The target is a bacterial protein of the metallopeptidase family, or possibly one domain of it. The site is an acid-rich loop and the helices beside it, and the binder is an antibody Fv.

Target sequence: MAEDFEEQIRAALDLVPLDLAKGLENVVVVVEDEDPGDRDIFGSFHGVPLTERSSFGPSPPATITIYQRPLEEAFADPDELRREIRITVLHELAHYFGIDESRLGELGYE

Starting design: VH: EVKLQESGGGLVQPGGSLKLSCATSGFTFGDYYDYWVRQTPEKRLEWVAYIPDYSSLTYYPDTVKGRFTISRDNAKNTLYLQMSRLKSEDTAMYYCARREPYTDLNYWGQGTTVTVSS VL: DIVLTQSPSSLSASLGDTITITCHASQNVDDDFSWYQQKPGNIPKLLIYKASTLYTGVPSRFSGSGSGTGFTLTISSLQPEDIATYYCQQREMGRITFGGGTKLEIK

Here is the predicted structure of the unmutated complex.
Amino acid sequence: MAEDFEEQIRAALDLVPLDLAKGLENVVVVVEDEDPGDRDIFGSFHGVPLTERSSFGPSPPATITIYQRPLEEAFADPDELRREIRITVLHELAHYFGIDESRLGELGYE
Amino acid sequence: EVKLQESGGGLVQPGGSLKLSCATSGFTFGDYYDYWVRQTPEKRLEWVAYIPDYSSLTYYPDTVKGRFTISRDNAKNTLYLQMSRLKSEDTAMYYCARREPYTDLNYWGQGTTVTVSS
Amino acid sequence: DIVLTQSPSSLSASLGDTITITCHASQNVDDDFSWYQQKPGNIPKLLIYKASTLYTGVPSRFSGSGSGTGFTLTISSLQPEDIATYYCQQREMGRITFGGGTKLEIK
Repeated sequence: MAEDFEEQIRAALDLVPLDLAKGLENVVVVVEDEDPGDRDIFGSFHGVPLTERSSFGPSPPATITIYQRPLEEAFADPDELRREIRITVLHELAHYFGIDESRLGELGYE
Repeated sequence: EVKLQESGGGLVQPGGSLKLSCATSGFTFGDYYDYWVRQTPEKRLEWVAYIPDYSSLTYYPDTVKGRFTISRDNAKNTLYLQMSRLKSEDTAMYYCARREPYTDLNYWGQGTTVTVSS
Repeated sequence: DIVLTQSPSSLSASLGDTITITCHASQNVDDDFSWYQQKPGNIPKLLIYKASTLYTGVPSRFSGSGSGTGFTLTISSLQPEDIATYYCQQREMGRITFGGGTKLEIK
């Protein structure tokens, strides 16, 4: 279950187009059981979006957190869970890349 | 200025159908969790539909499950509630409500009245 | 379904009083608990979320406490604008239950 969950996150990251994929070098994706501040959210983004980063010196990595418990409790069907993990990962990446959802729809929000 | 505005309420006979709309405006790009909440003539508040941020899954209490469907069209900034097989106990003021992460229902529309009467 | 038992159902108090409204949840809801105010003729407004965090713009005379199954809303130094019905609410996996409401009148 945990290994399958993380593999599905990696599969979602592999969907990022090559023109954006270099930006992932400064993104950390972590898995947590839940956010105690809001136990219903599926993911969160923390950090400076790519479009706001300084060109001088390295910026700290941005963090995308994916919350396993609320996703697995909401989506018992494995195919639905895989799809929603993908949607969650790409949605949080939209915050990092500074792109809107129409652009991400092309990445496979569908 | 953020705003939610419901429309589509009215008088309908038992067994009938009605589709409510909720226009959302002024919200920036972000994560939003959307609800329909109704207030009965007795002033009880009851949740009737929920759609999580960017999810295909929708949630309903047993009292309306199978009869009500929530949907969201992000391109139109509009939330919907499709109601079918309406009963007299569905008579209420229907609110759309929205929450951001780390809060609760912090945005409410003005409501639209649904009356189910023969 | 989680049932919220809110008490009292109505309350009459004097200006300047401190009052409490309680809400009991039928099972543990941690701190995923909120309070709403609905003034006569108006829509509900969020007062408190996460059991004790005041929402933006809410006066500090409102406070919330509790966790698990027992929750309390306290209103100190009652003002005329506090005439309203107050509702407790829990949220679990997106599913919401409201308490039955407490109608507050000021003598």

Binder residues are marked HC (heavy chain) or LC (light chain), and unmarked residues belong to the target. Numbering is sequential along each chain, with no antibody scheme applied. All structures here are models, and every binding outcome is predicted from them rather than measured. Each design is compared with the parent, meaning the best design so far.

LC D32F in CDR-L1 likely gives a binder on par with the parent. LC Asp32 forms a salt bridge with Arg39 in the target loop, whereas the phenylalanine lies against Gly37, Asp38 and Arg39. Neighboring LC Asp31 also loses its bridge to Arg39, but HC Arg99 gains one to Asp40, and LC Lys50 no longer sits near the like charge of Arg39. These changes may roughly cancel, and the starting design remains the parent.

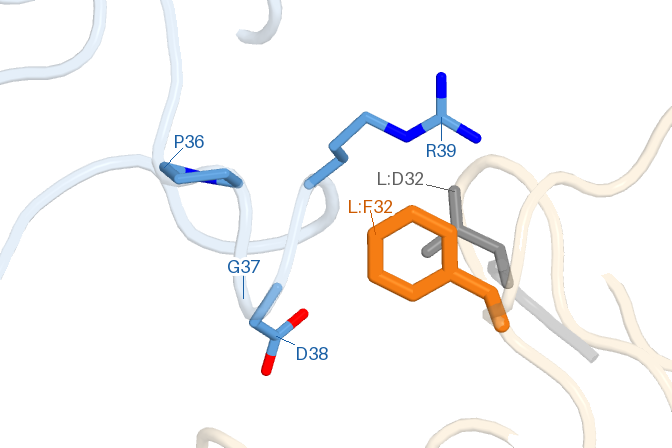
LC D32F beside Pro36, Gly37, Asp38 and Arg39, with the old side chain in gray, the new one in orange and target residues in blue. Here and below, any dashes link polar atoms that lie close in one sampled model; some don't hold up in repeat predictions, and the text doesn't count them.

With LC G94L in CDR-L3, the predicted result is severely impaired binding. LC Gly94 makes a backbone hydrogen bond to Asp40, and with leucine there the complex cannot be modeled reliably. Glycine fits tight spaces and adopts backbone angles that other residues resist, so either bulk or geometry could be the problem. The glycine stays.

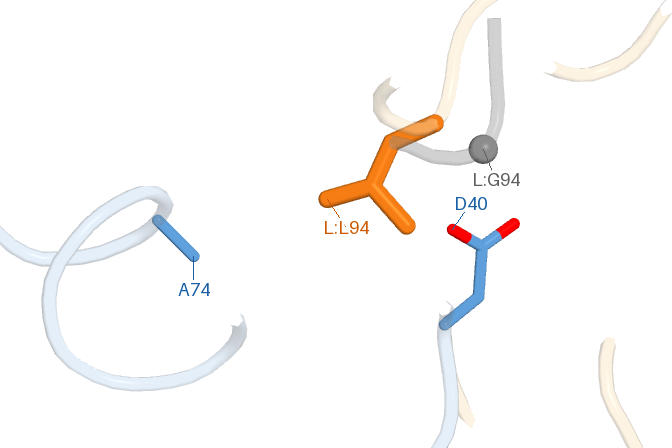
LC G94L near Asp40 and Ala74, with the variant overlaid on the parent's pose.

If CDR-H2 carries HC L57M, the binder is expected to hold the target about as strongly. The leucine rests on Ala74 and Phe75, while methionine keeps only Phe75, and HC Ser56 loses a backbone hydrogen bond to Glu84. This small hydrophobic patch apparently accepts either side chain, and the parent is unchanged.

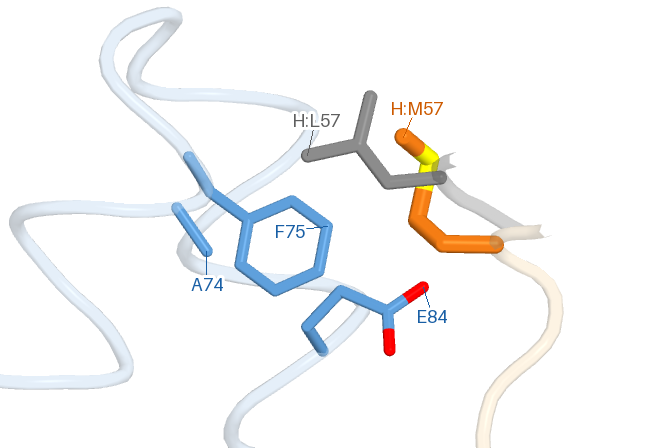
HC L57M with Ala74, Phe75 and Glu84.

The modeled interaction benefits from HC P101V in CDR-H3. The proline only grazes Asp38 and Ile41, but valine sits firmly against both, and HC Arg99 adds a salt bridge to Asp40. A branched hydrophobic side chain is a natural partner for isoleucine, and removing the proline ring may also let CDR-H3 settle closer. This design becomes the parent.

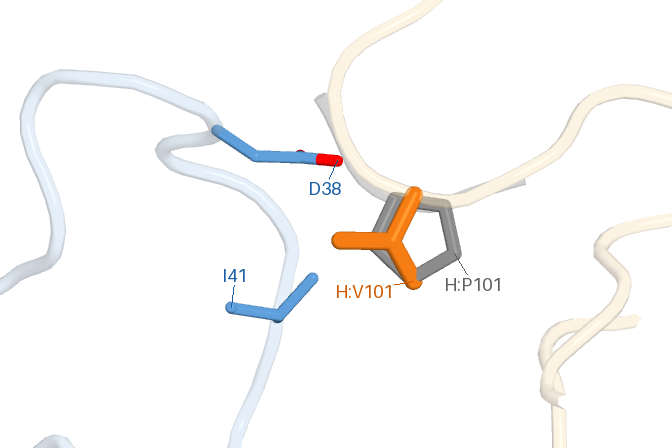
HC P101V beside Asp38 and Ile41.

On this new parent, LC D32F likely disfavors complex formation. The ring again contacts Gly37, Asp38 and Arg39, and again both LC Asp31 and LC Asp32 lose their bridges to Arg39. LC Asp30 also packs less against that arginine, while HC Asn74 picks up Glu101. The parent already has the bridge from HC Arg99 to Asp40, so a gain that may have offset the losses earlier is no longer available. The mutation is dropped.

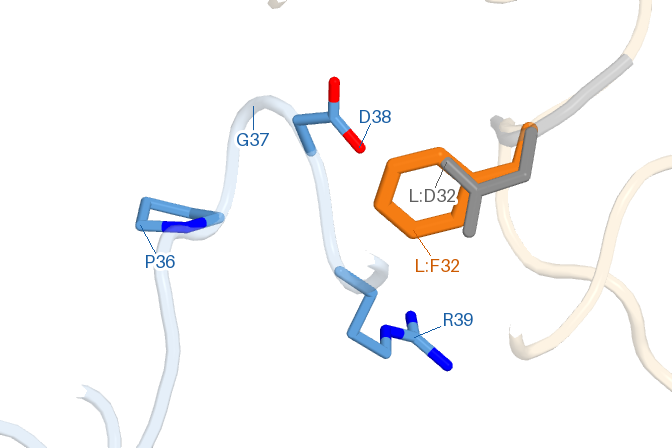
LC D32F on the HC Val101 background, with Pro36, Gly37, Asp38 and Arg39.

HC Y33F in CDR-H1 seems to diminish affinity sharply in the prediction. The tyrosine makes only slight contact with Ile41 in this parent, yet removing its hydroxyl leaves no dependable binding pose. The contacts do not explain so large an effect. The parent is kept.

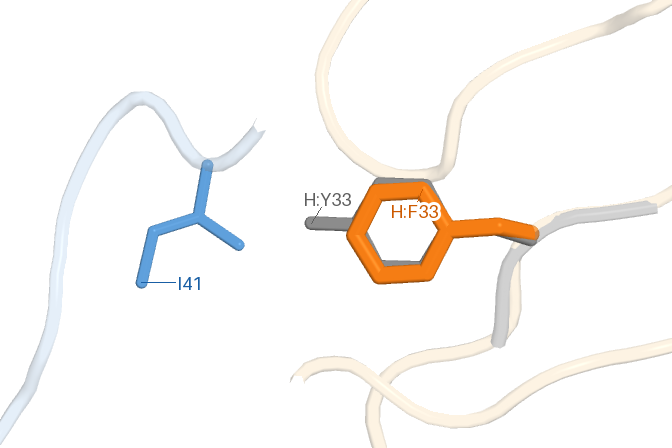
HC Y33F near Ile41, with the variant superimposed on the parent's pose.

HC D31Y/L57M likely makes a much poorer binder than the parent. HC Asp31, in CDR-H1, hydrogen bonds to His91 and His95 despite lying near the like charge of Glu92. Tyrosine gives up both bonds, instead contacting His91 and Glu92 and hydrogen bonding to the glutamate. HC Met57 keeps the leucine's contact with Phe75, and HC Ser56 loses a hydrogen bond to Glu84.

Since HC L57M was neutral earlier, I suspect the loss of a small hydrogen-bond acceptor beside the histidines. That comparison used a different parent, though, so the blame is uncertain. Neither mutation is kept.

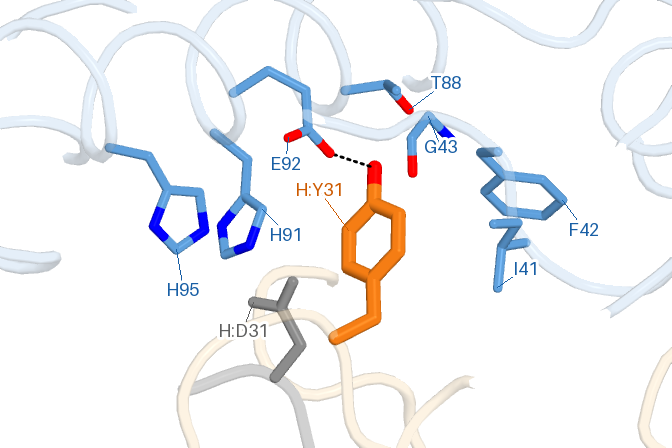
HC D31Y with nearby target residues, including Thr88, His91, Glu92 and His95.

The binder is next changed by HC Y33F/LC M93R, and what follows is a predicted enhancement of binding. HC Phe33 now packs against Ile41. In CDR-L3, LC Met93 touches Pro70 and Ala74 and makes a backbone hydrogen bond to Asp40. Arginine keeps the Pro70 and Asp40 contacts, adds salt bridges to Glu34 and Glu73, and hydrogen bonds to the Arg39 backbone, although it comes close to positively charged Arg69.

A long cationic side chain suits this spot because it can link the loop and the helix through one glutamate on each. HC Y33F alone fared badly on the same parent, which points to the arginine as the helpful change, though it is never tested by itself. Both mutations carry forward in the new parent.

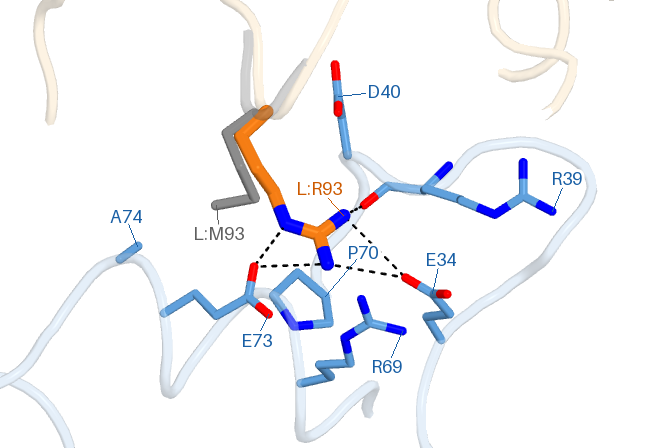
LC M93R among Glu34, Arg39, Asp40, Arg69, Pro70, Glu73 and Ala74.

With LC D30P in CDR-L1, the binder should, by prediction, bind about as strongly. Proline still touches Arg39 but cannot form the aspartate's salt bridge. LC Asp32 also ends up near the like charge of Asp40, and HC Tyr54 loses contact with Ile87. With two other aspartates still paired to Arg39, this bridge is probably dispensable. The parent stays as it is.

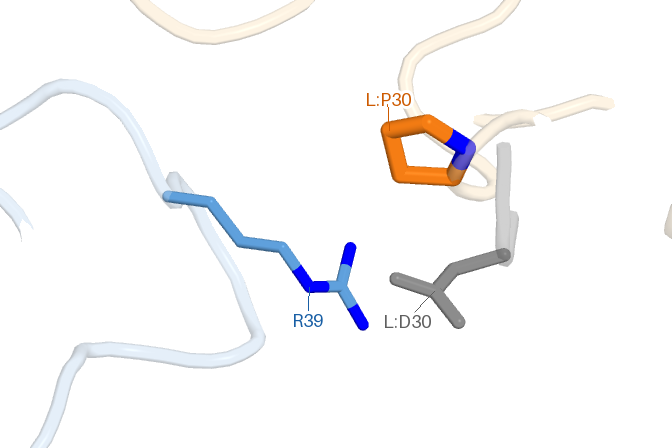
LC D30P beside Arg39.

The predicted interaction with the target benefits from HC P52M in CDR-H2. The proline has no consistent target contact, whereas methionine reaches Phe42. HC Phe33 gains contact with Asp40, and HC Tyr54 trades Ile87 for Thr88. A flexible, sulfur-containing side chain packs well against an aromatic ring, so the gain plausibly comes from putting an idle position to use. This becomes the parent.

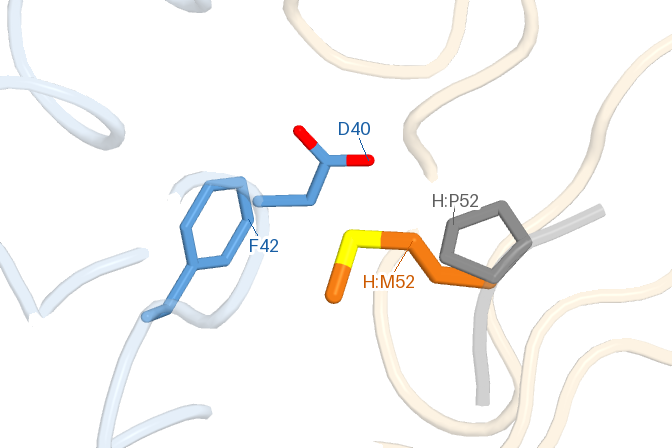
HC P52M with Asp40 and Phe42.

LC R91F in CDR-L3 likely disfavors complex formation. The arginine forms a salt bridge with Asp40, and phenylalanine merely lies against it. New contacts appear from HC Tyr54 to Ile87, HC Leu57 to Phe42 and LC Arg93 to Arg39, but they apparently do not make up for covering a carboxylate with a nonpolar ring. The arginine is retained.

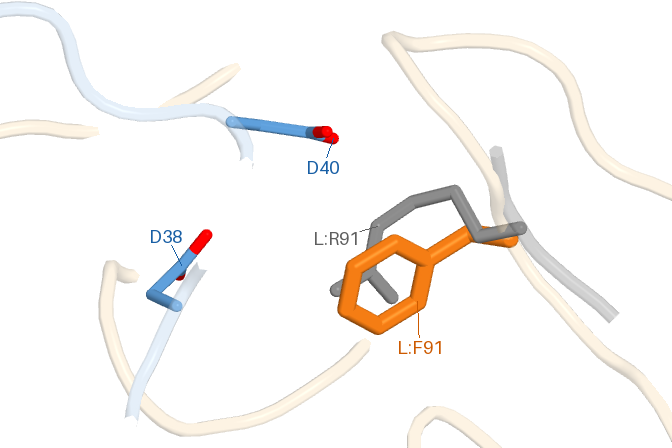
LC R91F beside Asp38 and Asp40.

LC D31Y in CDR-L1 seems to leave modeled affinity intact. A salt bridge to Arg39 gives way to a glancing tyrosine contact. LC Lys50 shifts its hydrogen bond from the backbone of Pro36 to that of Gly37 and moves away from Arg39, which may ease some repulsion. Once more, Arg39 appears able to spare one acidic partner. The mutation is not carried forward.

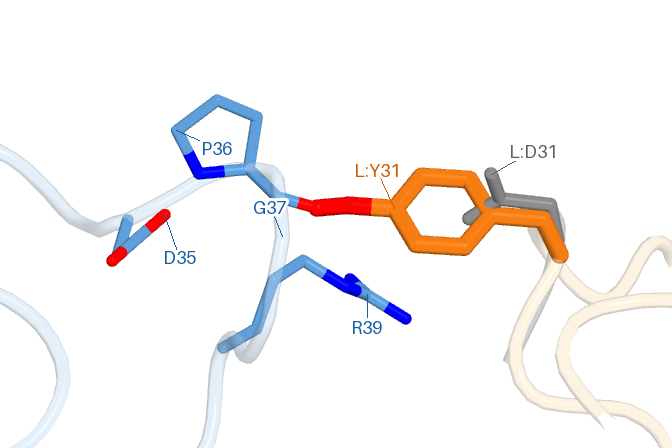
LC D31Y near Asp35, Pro36, Gly37 and Arg39.

HC R99N in CDR-H3 likely gives a far poorer binder than the parent. HC Arg99 bridges both Asp38 and Asp40, and the asparagine variant yields no trustworthy pose. Asparagine is shorter and uncharged, so it probably cannot replace an anchor that holds two carboxylates at once. The parent stands.

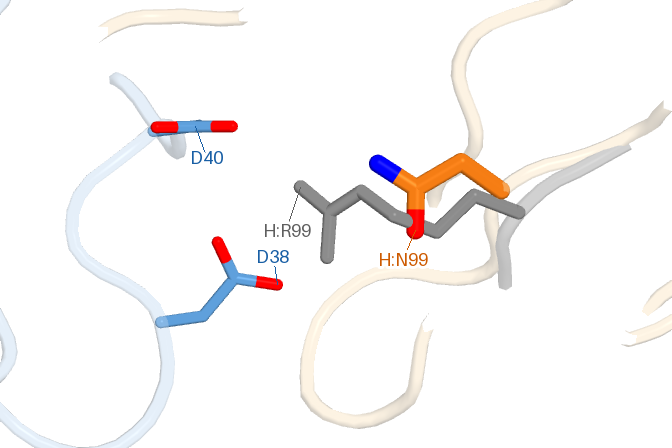
HC R99N near Asp38 and Asp40, with the variant placed on the parent's pose.

When the binder is changed by HC F33L/LC D32N, the computed result is a large impairment. HC Phe33 lies against Asp40 and Ile41, but leucine makes no lasting target contact. LC Asn32 only brushes Arg39, and LC Asp31 loses its bridge too, as it did with phenylalanine at LC position 32. HC Tyr54 also lets go of Thr88. Lost ring packing and lost charge pairing could both contribute, and this design cannot separate them. Both mutations are discarded.

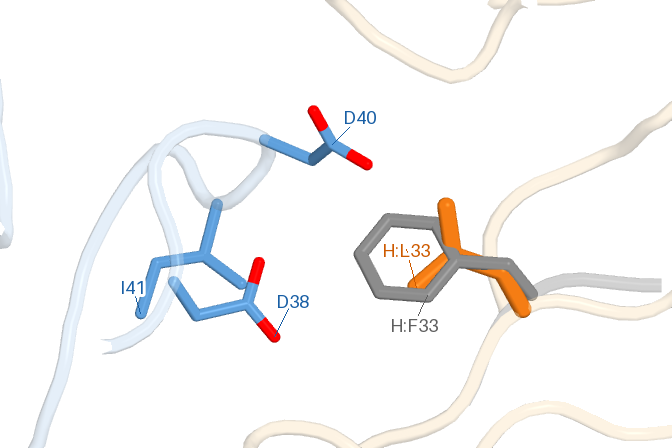
HC F33L with Asp38, Asp40 and Ile41.

If the binder carries HC L57T, it is expected to bind the target about as strongly. The leucine's packing on Ala74 and Phe75 is replaced by faint contacts with Phe42, Phe75 and Glu84. Taken with the neutral methionine result, this suggests that the position contributes little. The leucine remains.

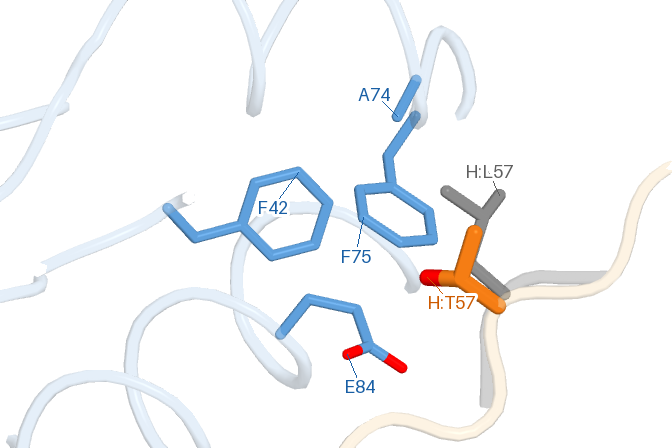
HC L57T among Phe42, Ala74, Phe75 and Glu84.

The predicted interaction is essentially unaffected by LC K50R in CDR-L2. The lysine hydrogen bonds to the Pro36 backbone and touches Gly37, but sits near the positive charge of Arg39. Arginine keeps only the Gly37 contact, while HC Leu57 gains one with Phe42. Losing a hydrogen bond and a repulsion together may be an even trade, and the parent is kept.

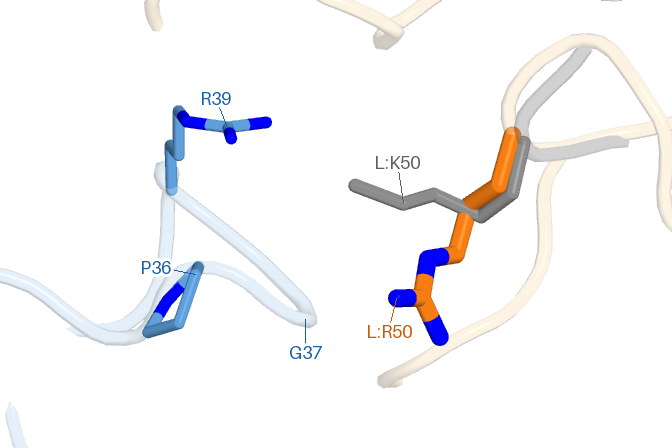
LC K50R beside Pro36, Gly37 and Arg39.

The best design overall carries HC Y33F/P52M/P101V and LC M93R. It is predicted to bind far better than the starting design, and its interface is modeled with confidence.

Final design: VH: EVKLQESGGGLVQPGGSLKLSCATSGFTFGDYFDYWVRQTPEKRLEWVAYIMDYSSLTYYPDTVKGRFTISRDNAKNTLYLQMSRLKSEDTAMYYCARREVYTDLNYWGQGTTVTVSS VL: DIVLTQSPSSLSASLGDTITITCHASQNVDDDFSWYQQKPGNIPKLLIYKASTLYTGVPSRFSGSGSGTGFTLTISSLQPEDIATYYCQQRERGRITFGGGTKLEIK

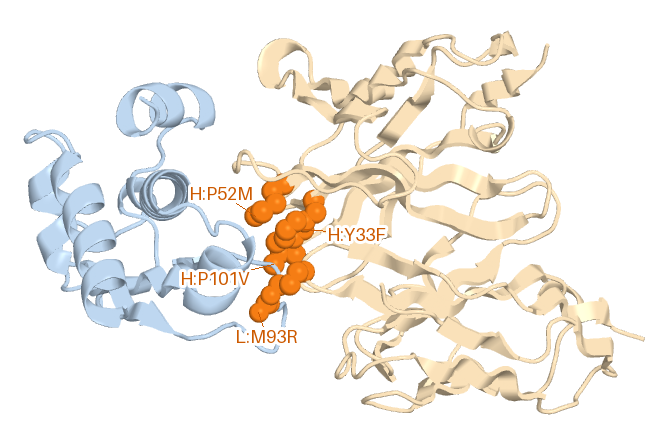
The whole final complex, with the target in pale blue, the binder in pale orange and side chains that differ from the start as orange spheres.

For this target, the predictions favor positive charge directed at the acidic loop. That means arginine at HC 99 for Asp38 and Asp40, at LC 91 for Asp40, and at LC 93 for Glu34 and Glu73. Arg39 calls for the opposite charge, supplied by the aspartates at LC 30, 31 and 32. Either of the first two can be replaced singly, but LC Asp32 is safer left alone.

The models also favor hydrophobic contact with Ile41 and Phe42, through valine at HC 101, methionine at HC 52 and a ring at HC 33, where phenylalanine holds up only in designs that also have LC Arg93. HC Tyr102 lies along the loop and HC Tyr54 against the histidine-bearing helix, though neither is varied. HC 57 and LC 50 tolerate the substitutions tried without any predicted gain.

The changes to avoid, on these predictions, are neutralizing the arginines that pair with Asp40, putting a bulky side chain in place of LC Gly94 and, less certainly, replacing HC Asp31 beside the histidines with a large aromatic.